# Designing a minibinder against a Daejeonella O-methyltransferase

Target, an O-methyltransferase from Daejeonella sp., possibly a single domain: MYLFLLAIACQHLISNVSQLISQISNLQTIFKPMFNLSMAMNFLKHWSKAKNRHGIHSPFVYRLLDEVIYDFHAKKVYQEIEQLRNNLRQDECWIINAETVALYHVAKNVSTPAKLAQLLYRLVADLNPRTIIELGTSPGITTAYLAKAAPGARHVSIMENSGALTIAKENLQKLNIYNTELLSGNVDELLPILFEGISELDFILIDGKHSSESILNYFKSCLPKMSNHSMMVFEDIYRNREMRSAWQEIKSNPEVSVTIDLFWIGLVFVRRAQSKEDFKIRF

Starting binder, 94 residues: RDEEDREQDRRFYLILASFVVAFVSSMEDIFERLKKSDKETRKELLERAREELEFYEEALEIVEDLELNEKQREVLEVMKMVFREAERILEENQ

Predicted structure:
Amino acid sequence: MYLFLLAIACQHLISNVSQLISQISNLQTIFKPMFNLSMAMNFLKHWSKAKNRHGIHSPFVYRLLDEVIYDFHAKKVYQEIEQLRNNLRQDECWIINAETVALYHVAKNVSTPAKLAQLLYRLVADLNPRTIIELGTSPGITTAYLAKAAPGARHVSIMENSGALTIAKENLQKLNIYNTELLSGNVDELLPILFEGISELDFILIDGKHSSESILNYFKSCLPKMSNHSMMVFEDIYRNREMRSAWQEIKSNPEVSVTIDLFWIGLVFVRRAQSKEDFKIRF
Amino acid sequence: RDEEDREQDRRFYLILASFVVAFVSSMEDIFERLKKSDKETRKELLERAREELEFYEEALEIVEDLELNEKQREVLEVMKMVFREAERILEENQ
Repeated sequence: MYLFLLAIACQHLISNVSQLISQISNLQTIFKPMFNLSMAMNFLKHWSKAKNRHGIHSPFVYRLLDEVIYDFHAKKVYQEIEQLRNNLRQDECWIINAETVALYHVAKNVSTPAKLAQLLYRLVADLNPRTIIELGTSPGITTAYLAKAAPGARHVSIMENSGALTIAKENLQKLNIYNTELLSGNVDELLPILFEGISELDFILIDGKHSSESILNYFKSCLPKMSNHSMMVFEDIYRNREMRSAWQEIKSNPEVSVTIDLFWIGLVFVRRAQSKEDFKIRF
Repeated sequence: RDEEDREQDRRFYLILASFVVAFVSSMEDIFERLKKSDKETRKELLERAREELEFYEEALEIVEDLELNEKQREVLEVMKMVFREAERILEENQ
């Protein structure tokens, strides 16, 4: 193994070399699906232009940053859900059928990191929505966070297939969550049906597993159902060139008033009293 | 408030360090392959190395313009040392 450049890096770091190597390995493992040099450059560019709460003059955005987004206090609900996530990771038995194997790989490789899922919990708890639509994913960890954040809301989670639905249902039951409506099927077919049953969509989470074209279509179909109290959340907005372009198109939409770009996710609001303004925020 | 700032600082530090490790891994792979390559493959590898070095240099320029704490500045100095050594190795393989 040729470690010449790594040896230089290690020699000039302080006495915590093994700690640094461990921390770097953990970061690359957690972010491996999303992390490459191009993504890291986009992150540095975002960080250089982004603000924390000290440069924010919008009372709405400032409050959200100060009280919700930057609330890094540990919460008991986080520990309960993360224990389940860890148990799922330790269950690495070989799975016989292809559907189960695919779900296992999805759970292991594409689950929303704890920090982002906990942010979603805080956003939902603060919003106190009556309706939640989630484009969910096995094994239902993010679903659990949303359900715990607003247990009184009508929460519909659309899973990618019936196997994912079964796994998510089992995990939700382990967390004593029984009232989340789990659906599987084509999102383009299910969303119009769901919209017939609601007058107002308070919260929607759109994960990053859909094409940028599909995400733009979902965005446009949700707009007529949104209000001053509504929030849309888009995951993986810097995933590739197509998604970055879709994010710009979303921000430019005249019905969108405020956006908050946290690099990893984007928040979209249609507040009528707010001036149209886009915020880049360090997270 | 102080915990919030420390968490952001810690996260940024880890991102910078990860950038260094990713670059080092990529460049060492290229340099190891140069030792075993014919003339045509060698030309392609050198071009790839040059492009990655330029990409890394752009990242250095961005980071140098940022307000950094002591640990983050230490990573920046490591980034600079890695850049200079990779540049030297690339020149030796012309």

The binder has three helices. Helix 1 runs from target R53, Y70 and F72 across a hydrophobic surface that includes L37, F43 and W47. Helix 2 lies against target M41, L44 and K45, while helix 3 and the end of helix 1 meet the target's N-terminal segment.

All structures and binding effects here are computed, and confirming them would take experiments. Each variant edits the baseline, the best binder so far, and is compared with it.

## The hydrophobic surface and its rim

Q: What does V63F do in helix 2?

A: The calculation disfavors it. Binder V63 rests against target L44, and with phenylalanine there is no reliable model of the complex. The ring may be too large for this space.

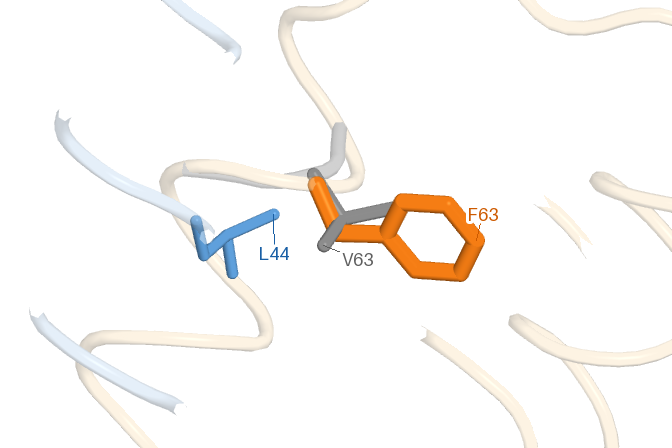
V63F beside target L44, with the old side chain gray, the new one orange and target residues blue. In every panel, a dashed line is a polar contact in that particular model; some don't hold up in repeat predictions, and the text doesn't count them.

Q: How do E7N, F19L and E58A fare together?

A: They are strongly disfavored. In the baseline, binder E7 has no steady partner, F19 touches target L37 and A40, and binder E58 meets target M41 and forms a salt bridge with K45. The variant cannot be placed with confidence. Losing the ring or the bridge could be responsible.

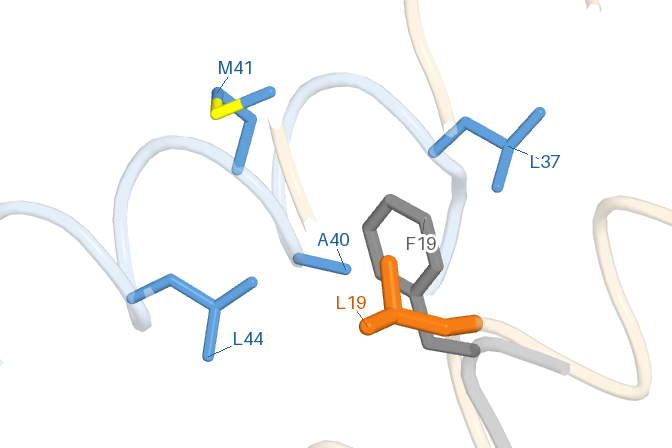
F19L overlaid on the baseline pose, near target L37, A40, M41 and L44.

Q: What comes of R11K in helix 1?

A: This edit is disfavored. Binder R11 lies against target K115, another positive charge. Lysine stays near that charge, touches target F31 and hydrogen-bonds to the F283 backbone, while binder V63 loses target L44. These mixed changes do not clearly explain the decline.

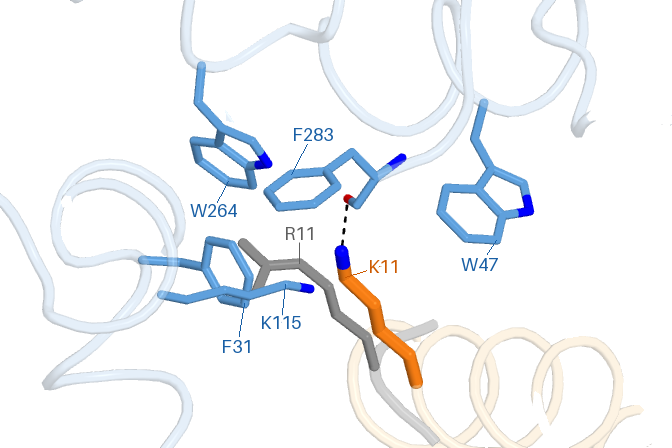
R11K among target F31, K115 and F283.

## Along helices 1 and 3

Q: How does the calculation treat F31M, E85M and A86P?

A: It disfavors them. At baseline, binder E85 touches target F4, L5 and I8, binder A86 grazes L5, and binder F31 has no lasting contact. No dependable pose emerges for the variant. Proline may disrupt helix 3, though its effect is not isolated.

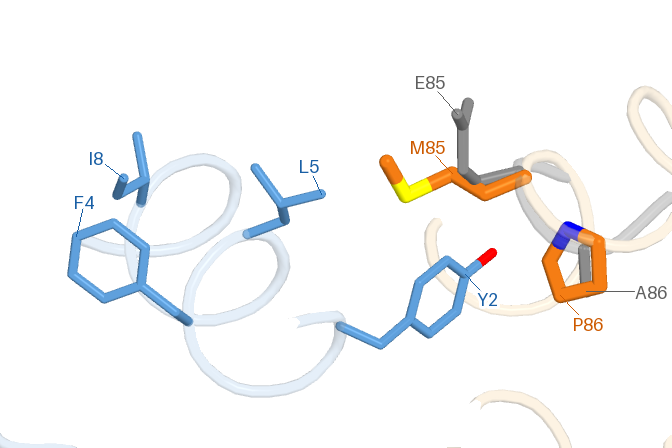
E85M and A86P near target Y2, F4, L5 and I8.

Q: What about A17K, V21H and E28M, all in helix 1?

A: The result is essentially unchanged. Binder positions 17 and 21 leave target I24, with lysine hydrogen-bonding to target Q23 and histidine touching L20. Binder E28 gives up its packing and backbone hydrogen bonds along target residues 2 to 5, and methionine only brushes L6. Those contacts may be dispensable, or the gains may offset them.

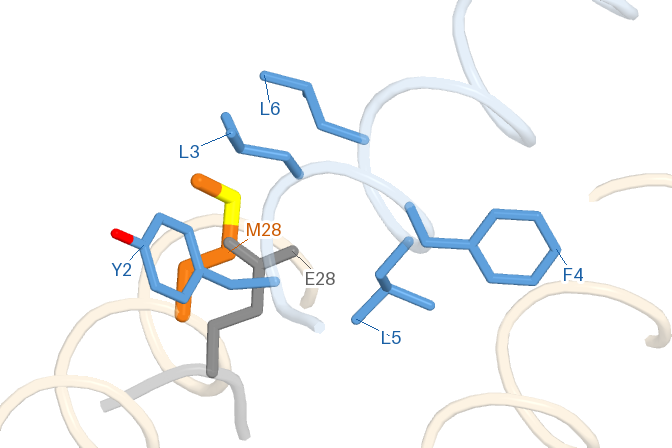
E28M beside target residues Y2 through L6.

Q: What happens with R11W, S18L and F19W?

A: The set is disfavored. Binder W11 keeps target K115 and adds I30, binder L18 trades target F35 for F31, and binder W19 leaves target L37 to cover A40, M41 and L44. Losing L37 might matter, but no single edit can be blamed.

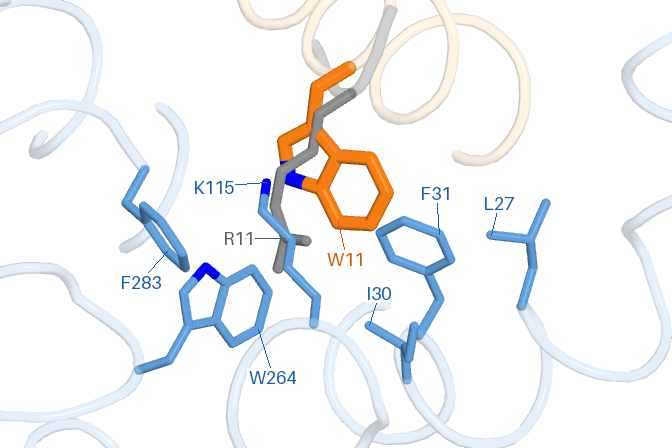
R11W near target I30, F31 and K115.

Q: Where do L14V, A22E and A59V lead?

A: The calculation heavily disfavors them. Before the edits, binder L14 meets target Q23 and L27, binder A22 skims target F35 and L37, and binder A59 sits on target M41. The variant's placement is uncertain. A charge beside hydrophobic residues, or crowding at M41, could be the cause.

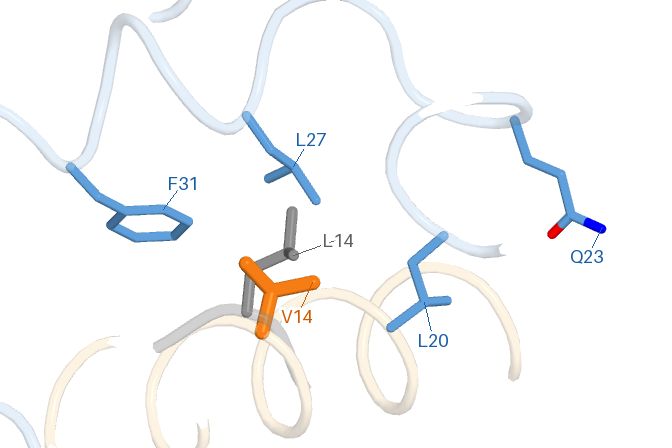
L14V with target L20, Q23, L27 and F31.

Q: How do A17S, V78T and M81I fare?

A: They are favored and become the baseline. Binder position 17 loses target I24. In helix 3, T78 retains target A9 and L13, and I81 retains target H12. Binder R11 also no longer sits close to the charge of target K115, which may ease repulsion, but the edited residues' own contacts do not explain the gain.

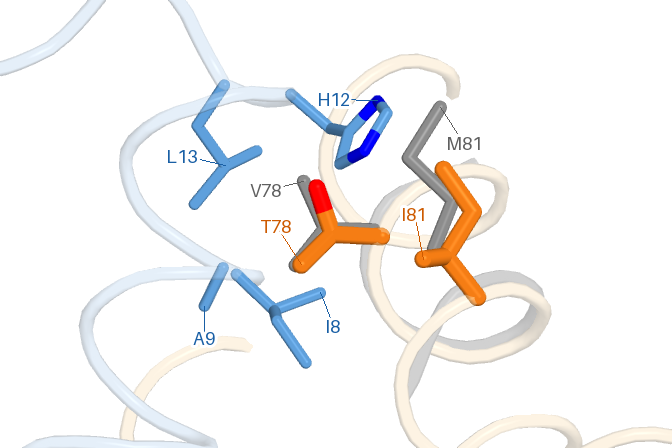
V78T and M81I facing target I8, A9, H12 and L13.

Q: What does E85W do in helix 3?

A: It is neither favored nor disfavored. Binder E85 touches target I8, whereas tryptophan reaches L6 and L13 in a shifted pose. The larger hydrophobic side chain brings no clear gain in predicted binding, so E85 stays.

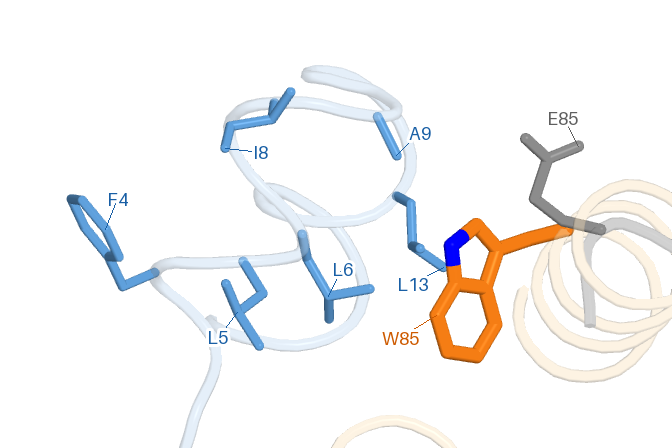
E85W near target L6, I8 and L13.

## Around target K115, K45 and L37

Q: What is the effect of R11T?

A: The calculation favors it, and it joins the baseline. Binder R11 now only grazes target F31, K115 and F283, whereas threonine hydrogen-bonds to K115. Binder I15 also gains target W264. A short, neutral, polar side chain seems to suit this positive neighbor better than arginine or lysine does.

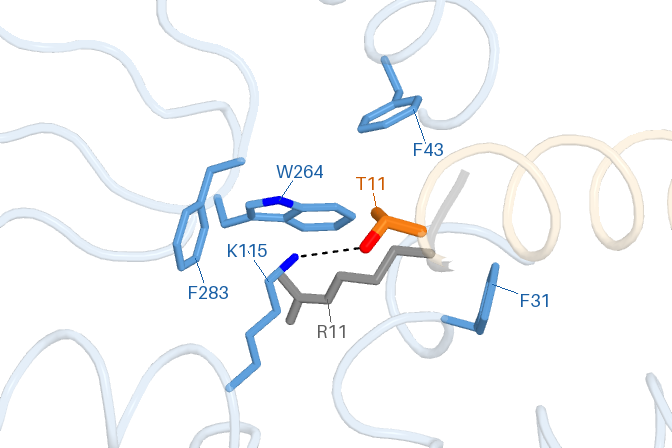
R11T with target F31, K115, W264 and F283.

Q: How is E58I received in helix 2?

A: It is strongly disfavored. Isoleucine preserves the contact with target M41 but cannot replace glutamate's salt bridge to target K45. As the only edit, it suggests that this charge pair contributes much to predicted binding, consistent with the earlier variant containing E58A.

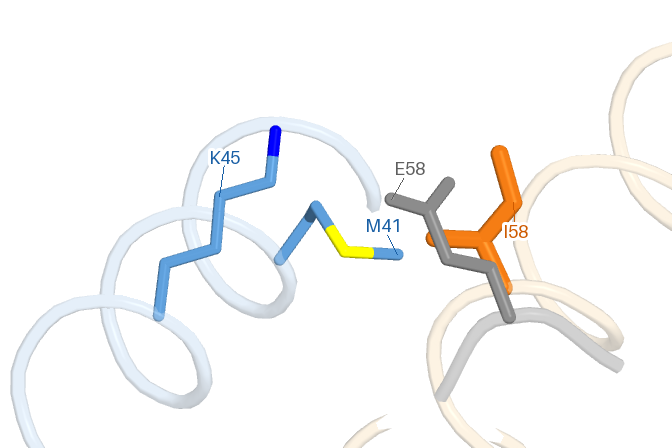
E58I beside target M41 and K45.

Q: And A59K, one position along?

A: The calculation disfavors it by a wide margin. Binder A59 fits against target M41, and the lysine variant has no trustworthy pose. There is probably little room here, which would also fit the result for the set containing A59V.

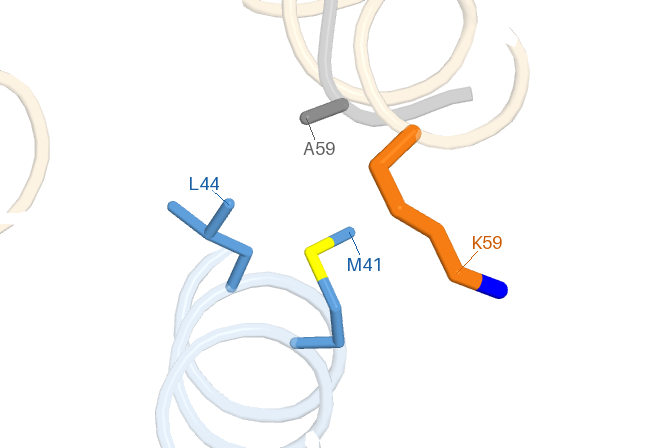
A59K next to target M41 and L44.

Q: What follows from R1K, F23Y and F31L?

A: Little changes, and the baseline stands. Binder position 1 loses a faint contact with target R53, and binder position 31 lets go of target L5. Binder Y23 leans more fully on target L37 than phenylalanine does. These effects are either small or cancel out.

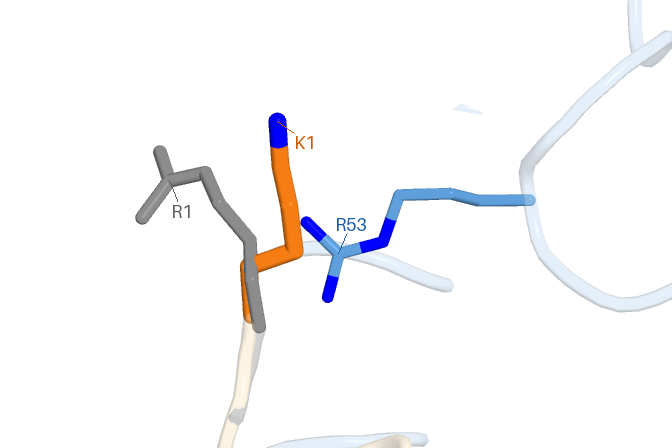
R1K near target R53.

Q: How do F19N, K35R and F55Y turn out?

A: They are sharply disfavored. Binder N19 keeps target A40 but loses L37, and binder Y55 keeps target L37 but loses S38 and M41. Binder position 35 swaps a glancing contact with target M1 for packing against Y2. Thinner hydrophobic cover over L37 and M41 is a plausible cause, though the edits are not separated.

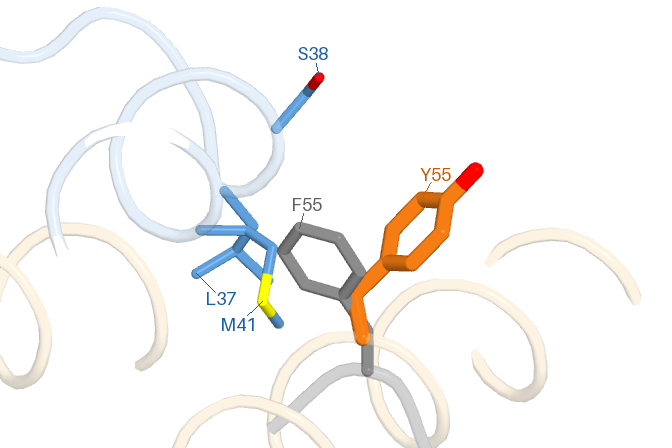
F55Y with target L37, S38 and M41.

## The ends of the interface

Q: What do E4D, Q8L and Y13V do in helix 1?

A: They are favored and carried forward. Binder D4 preserves the salt bridge to target R53 and the contacts with Y70 and F72. Binder Q8 touches target W47 and hydrogen-bonds to Y70, whereas leucine nestles among target W47, Y70, R282 and F283. Binder position 13 has no steady partner either way. Leucine plausibly suits the aromatic surroundings, but the pose shifts and the credit belongs to the set.

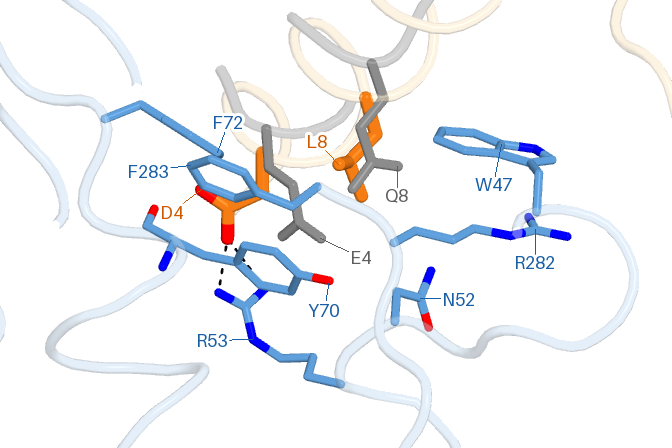
Q8L and E4D among target W47, R53, Y70, F72, R282 and F283.

Q: What results from V21L, E52K and E85A?

A: The calculation shows no real preference, so they are not kept. Binder V21 only brushes target F31, while leucine reaches target C10, L13 and I14 in a shifted pose. Binder position 85 gains target L6, and position 52 stays out of contact. Added contacts need not improve predicted binding.

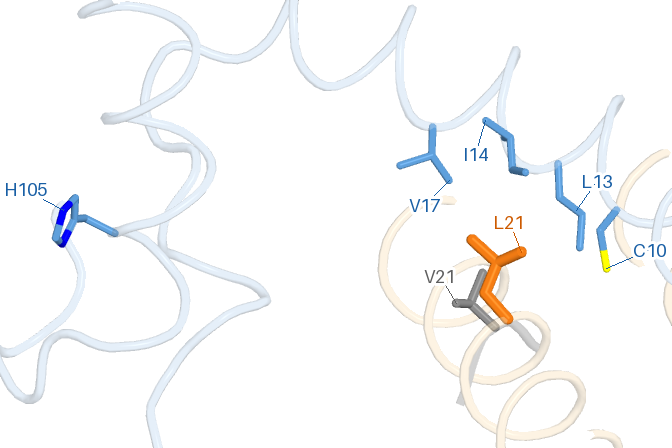
V21L near target C10, L13 and I14.

## The whole interface

The best design, strongly favored over the start, carries E4D, Q8L, R11T, Y13V, A17S, V78T and M81I, and its interface is predicted with confidence.

Its sequence: RDEDDRELDRTFVLILSSFVVAFVSSMEDIFERLKKSDKETRKELLERAREELEFYEEALEIVEDLELNEKQREVLETMKIVFREAERILEENQ

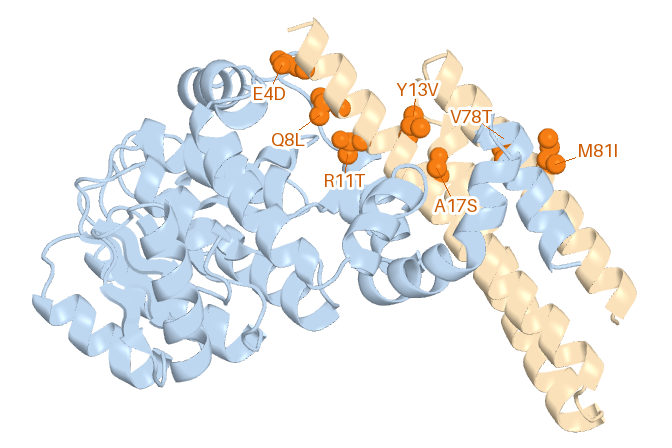
The final complex, with the target pale blue, the binder pale orange and side chains that differ from the start as orange spheres.

The predictions favor an interface carried by binder helices 1 and 2. At its center, binder F12, I15, F19, F55, I62 and V63 cover the target's hydrophobic stretch from F35 to W47. Single edits support an acid at binder position 58 to pair with target K45, a small residue at 59, a modest aliphatic one at 63, and a short, neutral hydrogen-bonding one at 11, opposite target K115. Grouped edits, which are weaker evidence, support phenylalanines at binder positions 19 and 55, leucine at 8, and an acid at 4 facing target R53.

The calculation argues against removing the charge of binder E58, enlarging positions 59 or 63, and probably against replacing F19 or putting proline in helix 3. It shows little reward for extra packing against the target's N-terminal segment.